# Designing a minibinder against a RimJ/RimL acetyltransferase

Our target was a RimJ/RimL family protein N-acetyltransferase from Actinomycetes.

Target sequence: MTTHTGLTAVTWPLRTDRLSLRPATTGDTGATWHFRRRADVSHWITRASATLDDHRTWFEAPETLARTLVIEHSGAVIGDLMVKIEDAWAQTEIAEEARSVHAELGWVLDPDHAGHGYATEAVRELLRLCFEDLGLRRVTAVCFADNEASWRLMERVGMRREFHTVRDSLHRSGEWLDCLGYALLADEWRISRG

Starting binder sequence: VDPDNIDDVRDAYEESYQEYRQAKNRYSEQGYYRGASGNPRLNRLESAYELYEAAYIFLMRADRSTSDDERRDFRDIAREALRRADDLMAQ

This is the structural model for those sequences.
Amino acid sequence: MTTHTGLTAVTWPLRTDRLSLRPATTGDTGATWHFRRRADVSHWITRASATLDDHRTWFEAPETLARTLVIEHSGAVIGDLMVKIEDAWAQTEIAEEARSVHAELGWVLDPDHAGHGYATEAVRELLRLCFEDLGLRRVTAVCFADNEASWRLMERVGMRREFHTVRDSLHRSGEWLDCLGYALLADEWRISRG
Amino acid sequence: VDPDNIDDVRDAYEESYQEYRQAKNRYSEQGYYRGASGNPRLNRLESAYELYEAAYIFLMRADRSTSDDERRDFRDIAREALRRADDLMAQ
């Protein structure tokens, strides 16, 4: 039996030049609420919690905590990351070989810390974690096409655009917007990290 | 499922995952692979196995922790996940 608990085997925190990444705890609810409550943060991300209590209910849910990391800079939480380990699609008789070999990624940075390359630095370490510590074969991330900062970051870290969908995603403004999907393979990561 | 027995929690996670995968495979054979996200039974099974998985993760974190407070917090998270997962599977 292969377990999908590889984040537990990692020695935390992960450190970059300026940042520390670690699993979220219930103690991070207030700090993550601080930046996630902002309209400019919620404009592009899936969840826009109306109150601290709504945020707490979602953030502290066991399945959310299990897939969430926080980004620390100088002891302060300045953002969070999502790592959803998942199966690849596979033909039925070999599906067990495709179990937990992919991940969907997400990230949010406090806008008060924007403009310093912190998000790029955090996402590069997240990619290293996925490929080198977890041994995943492929990771993906998606964003609204109009979220230029997000897909430029994905391209900057070496992810490759795989699809552009047309007005298939409903934004909370009521508009149907385009979506972009990006991916990176373990082989592409190994070539690029030289 | 007994939250004090990590092996029982691991087995519940594996059993719930296999039930979800088998249900998803039968749905895909009917040509509704993309539509599975809207299927209430598949959504319920997916939520349940994810909660059993979270419970197993937090019990493993508790076993690795050297802090009594951390161990208690992790076990409390695992118990909540198991309660919710058991409720989903009872439907």
């Amino acid at each position: 039996m292969t377990t999908h608990t590889g984040l537990t085997a990692v020695t935390w925190p992960l450190r970059t030049d300026r940042l520390s990444l670690r699993p979220a705890t219930t103690g991070d609810t207030g700090a993550t609420w601080h930046f996630r409550r902002r309209a400019d943060v919620s404009h592009w991300i899936t969840r826009a919690s109306a109150t601290l209590d709504d945020h707490r209910t979602w953030f502290e849910a066991p399945e959310t905590l299990a897939r969430t990391l926080v980004i620390e800079h100088s002891g302060a939480v300045i953002g969070d990351l999502m790592v959803k380990i998942e199966d690849a699609w596979a033909q039925t008789e070999i599906a067990e070989e495709a179990r937990s070999v992919h991940a969907e990624l997400g990230w949010v940075l406090d806008p008060d810390h924007a403009g310093h390359g912190y998000a790029t630095e955090a996402v590069r370490e997240l990619l290293r974690l996925c490929f080198e510590d977890l041994g995943l074969r492929r990771v993906t991330a998606v964003c609204f096409a109009d979220n230029e900062a997000s897909w430029r970051l994905m391209e900057r870290v070496g992810m490759r655009r795989e699809f552009h969908t047309v007005r298939d995603s409903l934004h909370r403004s009521g508009e149907w917007l385009d979506c972009l999907g990006y991916a990176l393979l373990a082989d592409e990561w190994r070539i690029s990290r030289g | 499922v007994d939250p004090d027995n990590i092996d029982d929690v691991r087995d519940a996670y594996e059993e719930s995952y296999q039930e979800y995968r088998q249900a998803k495979n039968r749905y895909s054979e009917q040509g509704y692979y993309r539509g599975a996200s809207g299927n209430p039974r598949l959504n319920r099974l997916e939520s349940a196995y994810e909660l059993y998985e979270a419970a197993y993760i937090f019990l493993m974190r508790a076993d690795r922790s050297t802090s009594d407070d951390e161990r208690r917090d992790f076990r409390d998270i695992a118990r909540e996940a198991l309660r919710r997962a058991d409720d989903l599977m009872a439907q």

Every structure and outcome here was computed, and none was measured in an experiment.

## The binder's first two helices

We began with Arg10Lys and Gln18Arg in the binder's helix 1. Arg10 had no lasting contact, and Gln18 grazed target Glu96 and Arg99. Our model suggested that the pair left recognition about the same. Neither new side chain engaged the target, so little seemed at stake, and the starting design remained the current lead.

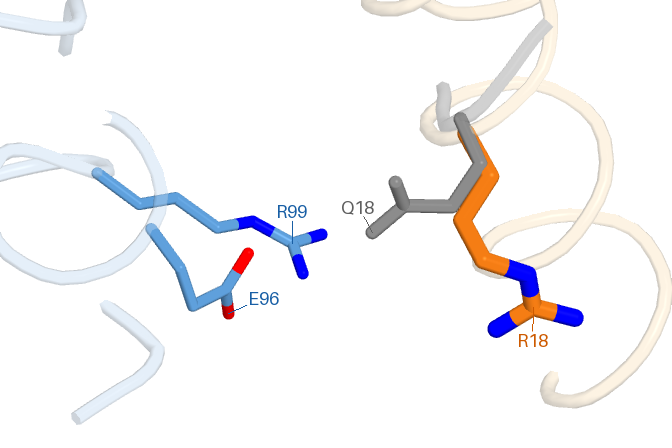
Gln18Arg beside target Glu96 and Arg99, with the old side chain gray, the new one orange and target residues blue. Dashes in these pictures mark polar contacts in a single prediction; some don't hold up in repeat predictions, and the text doesn't count them.

Next came Leu51His and Phe58Val in helix 2. Leu51 brushed target Glu63, while Phe58 rested against target Leu65 and Ala66. The predicted outcome was a loss of affinity. His51 still brushed Glu63, but Val58 lost contact, probably because valine was too short. Although contacts formed elsewhere, salt bridges to target Arg67 and Glu63 disappeared.

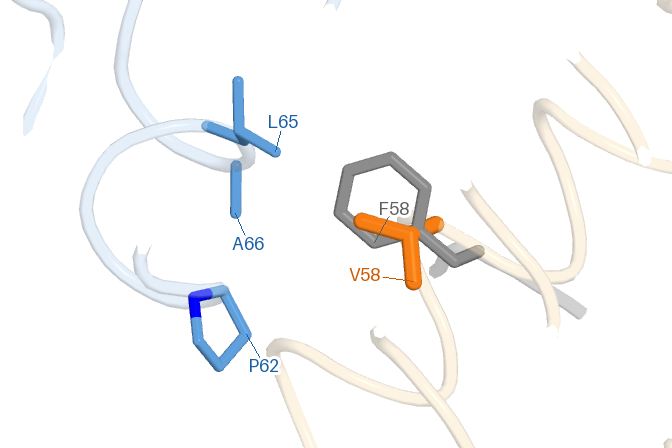
Phe58Val with target Pro62, Leu65 and Ala66.

Arg41Glu reversed a charge in helix 2, at a position with no steady partner on the target. This mutant was predicted to perform better than the current lead, and replaced it. Glu41 found no partner either, so contacts did not explain the gain.

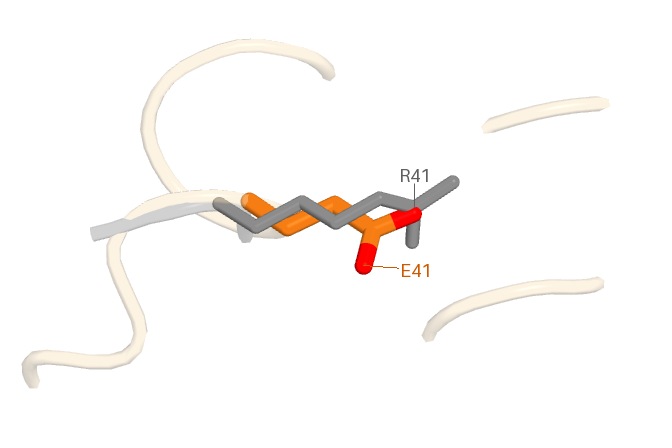
Arg41Glu, with no target residue near enough to draw.

Then we had Glu29Thr in helix 1 and Glu53Tyr in helix 2. Glu29 made no stable contact, whereas Glu53 lay against target His4, hydrogen-bonding to its side chain and backbone. Our model suggested that these substitutions hindered recognition. Thr29 stayed unengaged, and Tyr53 only skimmed target His4, Leu7 and Ile85. The lost hydrogen bonds were a plausible cause, though neither substitution was tried alone.

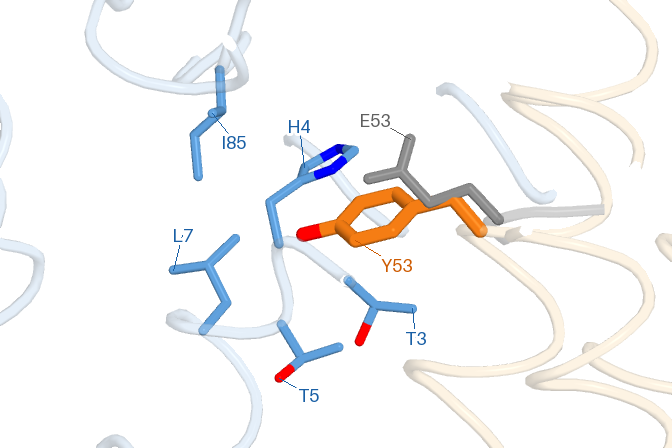
Glu53Tyr among target Thr3, His4, Thr5, Leu7 and Ile85.

## Around target Pro62 and Trp89

Another mutant combined Phe58Met in helix 2 with Ala81Gly in helix 3. Phe58 had covered target Leu65 and Ala66, and Ala81 had sat against target Pro62. Here the prediction was a gain of affinity, and both substitutions were carried forward. Met58 kept both partners, while Gly81 hardly reached Pro62. Binder Ala54 and Ile57 gained packing against target Glu63 and Ala66, respectively, and binder Tyr13 gained a hydrogen bond to target Arg99. Together, a flexible methionine and a smaller residue at 81 may have let the helices settle more snugly.

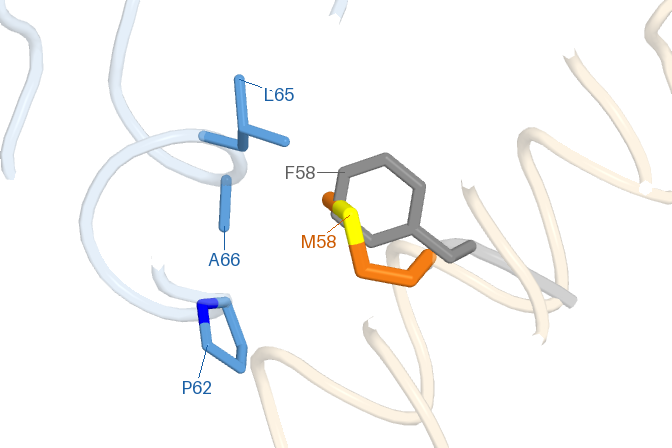
Phe58Met with target Pro62, Leu65 and Ala66.

What about Ile57Ala in helix 2 with Ile77Glu in helix 3? Ile57 had contacted target Thr8 and Ala66, and Ile77 had leaned on target Pro62. The modelled mutant performed far worse than the current lead. Ala57 met target Thr5 instead, Glu77 sat near the like-charged target Glu60, and binder Arg61 traded its backbone hydrogen bonds with target Leu65 and Ala66 for bonding to target Ala24. Lost hydrophobic packing and charge repulsion may both have contributed.

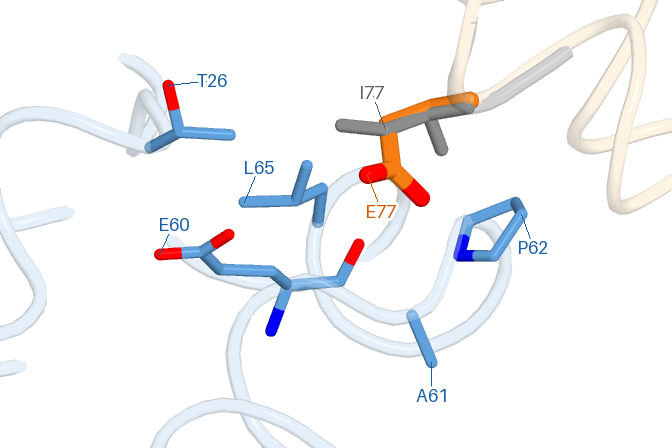
Ile77Glu among target Thr26, Glu60, Ala61, Pro62 and Leu65.

Arg34Lys changed a binder loop residue that lay against target Trp89. Our model suggested essentially no effect on recognition, and the current lead stood. Lysine made the same contact, presumably because it too offered a long aliphatic stem.

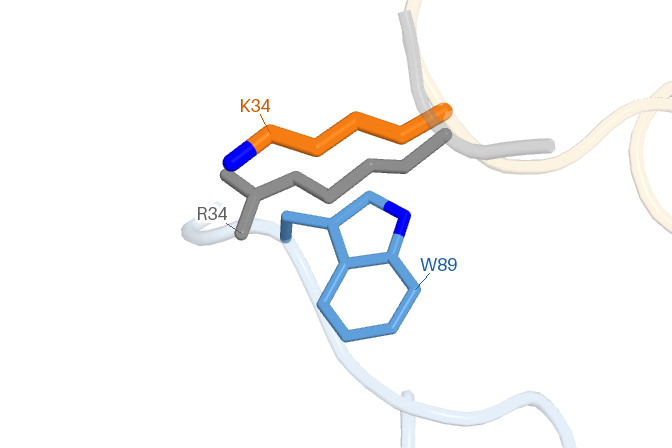
Arg34Lys beside target Trp89.

We then paired Arg61Phe in helix 2 with Gly81Leu in helix 3. Arg61 had hydrogen-bonded to the backbone of target Leu65 and Ala66, and Gly81 had grazed target Pro62. The predicted outcome was a large loss of affinity. The mutant could not be placed reliably, leaving its contacts unknown. Phenylalanine's side chain could not donate those bonds, and leucine may have crowded Pro62, but the two effects were not separated.

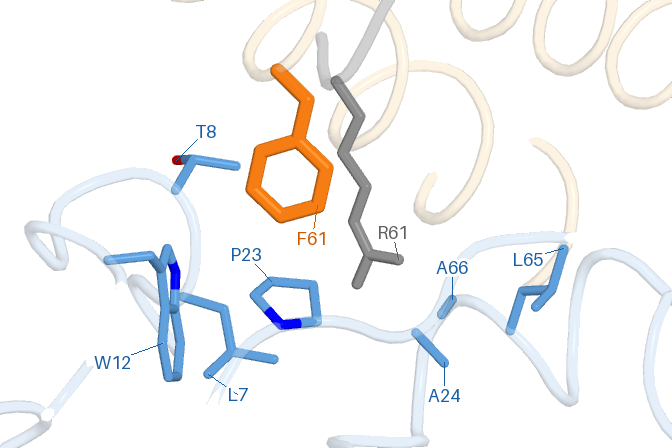
Arg61Phe with nearby target residues, including Thr8, Pro23, Leu65 and Ala66.

## The target's N-terminal stretch and adjoining surfaces

Met60Ile in helix 2 came with Leu82Val in helix 3. Met60 had rested on target Thr8, and Leu82 had no regular contact. This mutant was predicted to outperform the current lead, and took its place. Ile60 still met Thr8, Val82 stayed unengaged, and binder Ala54 and Arg64 lost packing against target Glu63 and Thr8, respectively. Those contacts left the improvement unexplained.

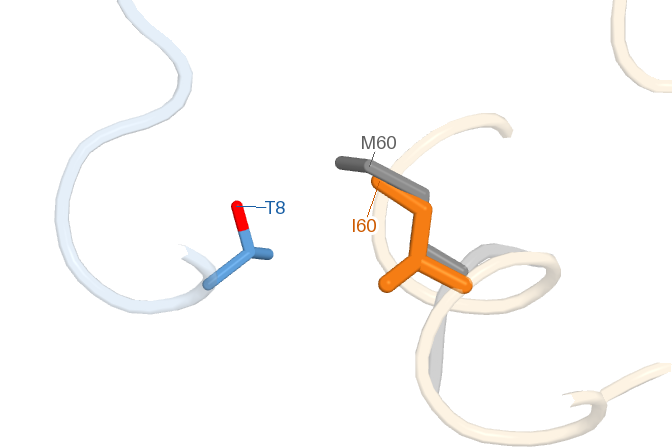
Met60Ile beside target Thr8.

Next were Arg21Gln in helix 1 and Tyr56Glu in helix 2. Arg21 had formed a salt bridge with target Asp87 and touched target Ala95, while Tyr56 lay on target Thr5. Our model suggested little effect on recognition, and neither was kept. Gln21 only brushed the old partners, Glu56 retained Thr5, and binder Leu51 gained packing against target Pro62, perhaps offsetting the lost bridge.

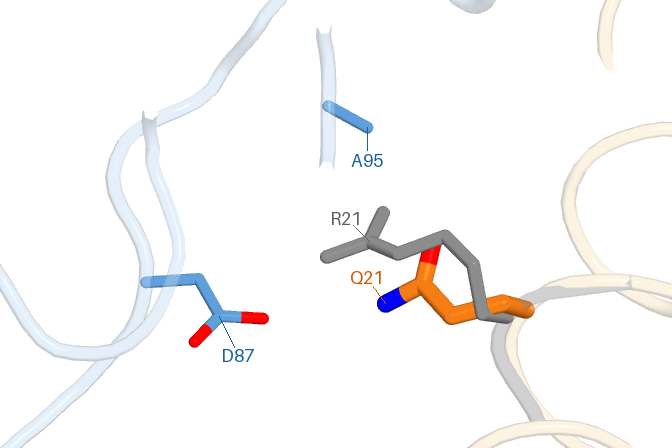
Arg21Gln with target Asp87 and Ala95.

Tyr13Trp in helix 1 was tried with Gly81Lys in helix 3. Tyr13 had contacted target Thr3 and hydrogen-bonded to target Arg99, while Gly81 skimmed target Pro62. The prediction was a steep loss of affinity, with no trustworthy binding arrangement. Tryptophan lacked tyrosine's hydroxyl, and lysine, like leucine earlier, may have been too large for position 81. Either could have been responsible.

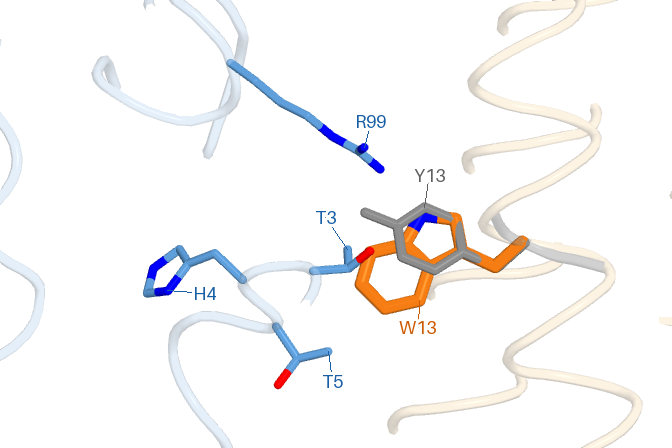
Tyr13Trp, overlaid on the earlier design's pose, with target Thr3, His4, Thr5 and Arg99.

Ala54Leu and Met58Leu both fell in helix 2, where Ala54 had met target Pro62 and Met58 had covered target Leu65 and Ala66. The modelled mutant performed worse than the current lead. Yet both leucines kept those partners, with Leu54 adding target Glu63, Ala66 and Arg67, and Leu58 adding Pro62. Binder Glu50, however, lost its salt bridge to target Lys84. The bulkier pair may have shifted the fit despite touching more surface.

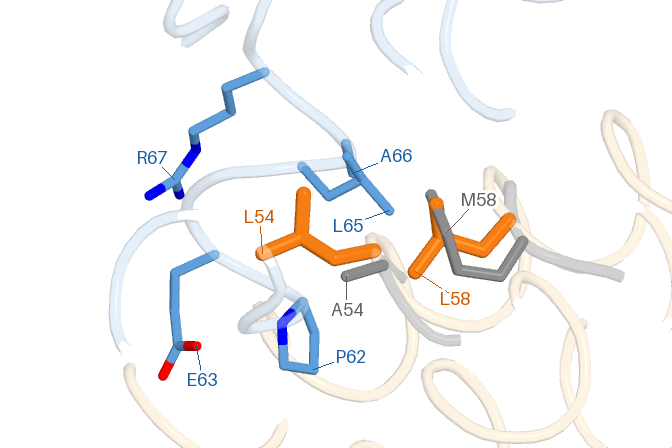
Ala54Leu and Met58Leu with target Pro62, Glu63, Leu65, Ala66 and Arg67.

Tyr56Glu then appeared alone, replacing the helix 2 ring that lay on target Thr5. Our model suggested that recognition was about the same, and tyrosine stayed. Glu56 merely grazed target His4, while binder Leu51 and Phe74 picked up target Pro62 and Leu65, respectively, possibly compensating.

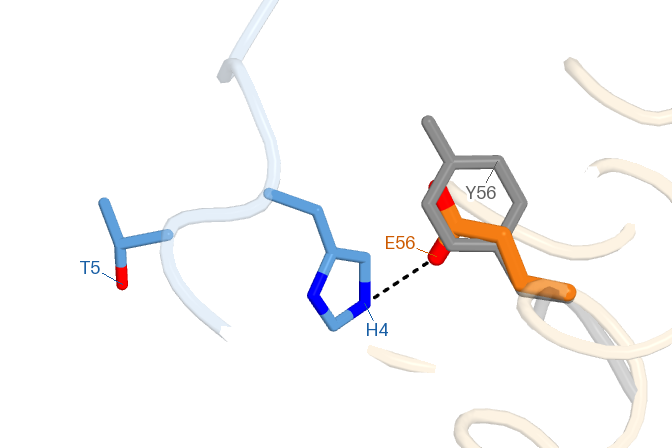
Tyr56Glu beside target His4 and Thr5.

## The binder's loop and the helices it joins

Ser37Arg added a charge in the binder's loop, where serine had no steady target contact. The predicted outcome was no real change in affinity. Arginine also went unpartnered, which probably explained the tie.

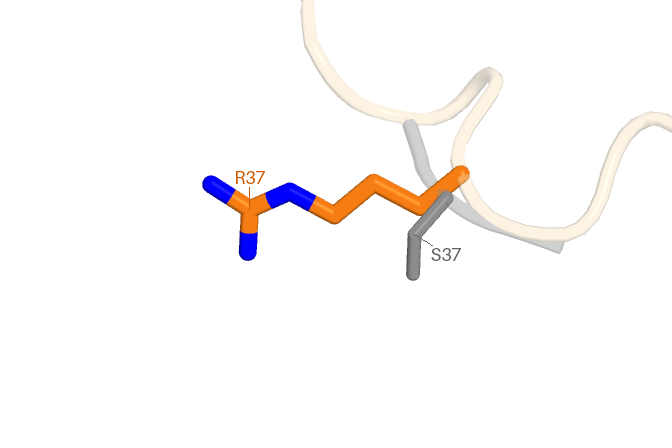
Ser37Arg, with no target residue in drawing range.

Arg64Ala shortened a helix 2 residue that hydrogen-bonded to the backbone of target Thr8. This mutant was predicted to perform on par with the current lead. Alanine made no lasting contact, suggesting that the bond was dispensable.

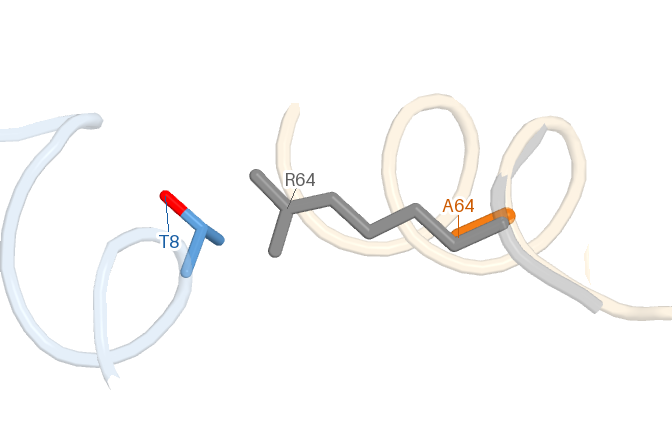
Arg64Ala beside target Thr8.

Glu15Ala removed a helix 1 charge that had no stable partner on the target. Our model suggested that recognition was largely unaffected. Alanine was equally unengaged, so the charge apparently contributed little.

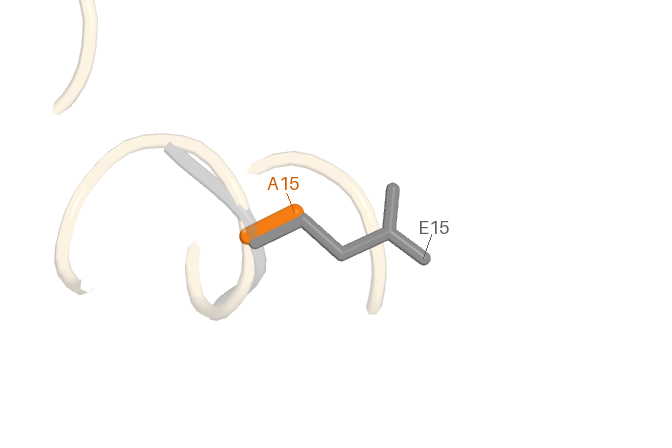
Glu15Ala, with no target residue close enough to show.

Ala23Leu enlarged another helix 1 residue without regular target contact. The prediction was roughly unchanged affinity. Leucine likewise made none, so its extra bulk probably went unused.

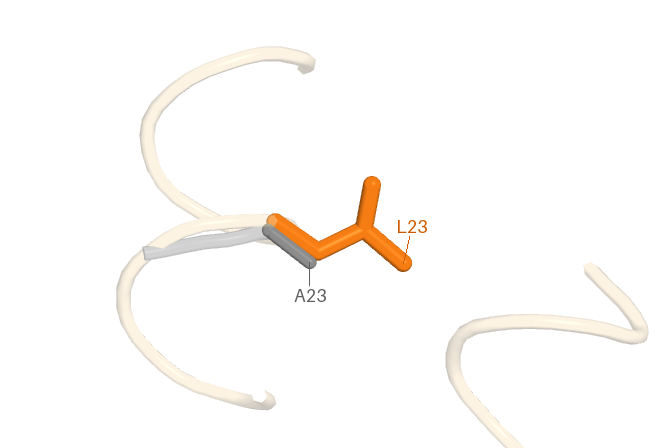
Ala23Leu, with the target too distant to draw.

Arg34Gly removed the binder loop side chain that by then only brushed target Trp89. The modelled mutant performed on par with the current lead, which stayed in place. Glycine lost that touch, which had presumably been too faint to matter.

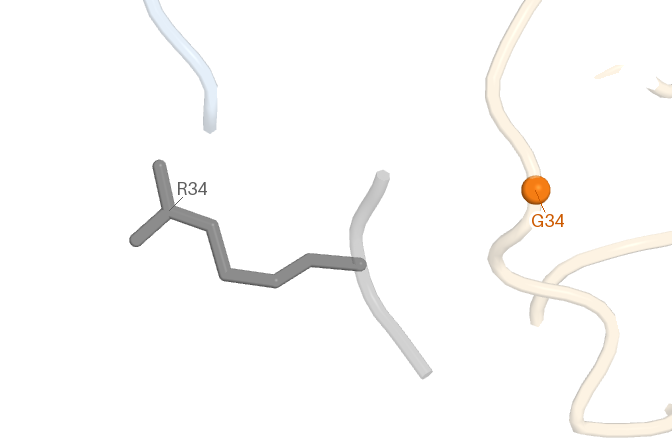
Arg34Gly, with the old binder overlaid on the new pose and no target residue near enough to draw.

## The interface as a whole

The best design carried Arg41Glu, Phe58Met, Met60Ile, Ala81Gly and Leu82Val. It was predicted to perform far better than the start, with a confidently modelled interface.

Final binder sequence: VDPDNIDDVRDAYEESYQEYRQAKNRYSEQGYYRGASGNPELNRLESAYELYEAAYIMLIRADRSTSDDERRDFRDIAREGVRRADDLMAQ

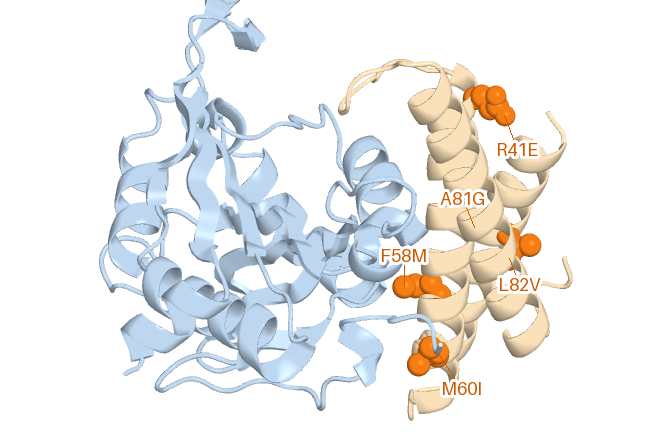
The final complex, with the target pale blue, the binder pale orange and side chains that differ from the start as orange spheres.

So what did this target want? The predictions favored well-fitted hydrophobic side chains: binder Ala54 and Ile77 against target Pro62, and binder Ile57, Met58 and Ile60 across target Thr8, Leu65 and Ala66. They also favored designs with Glu41 and Val82, for reasons the contacts did not reveal.

Around that patch, the favored design used polar partners. Binder Arg61 bonded to the backbone of target Leu65 and Ala66. Binder Tyr13 and Glu14 engaged target Arg99, binder Tyr17 and Arg21 met target Asp87, binder Glu50 bridged to target Arg67 and Lys84, and binder Arg84 paired with target Glu63. Binder positions 10, 15, 18, 21, 23, 34, 37, 56 and 64 tolerated the substitutions tried.

The warnings all came from paired substitutions, so each remained an inference. On the binder, the predictions favored keeping Tyr13, Glu53 and Arg61, and avoiding bulk at 54 and 81, short side chains at 57 and 58, and a negative charge at 77.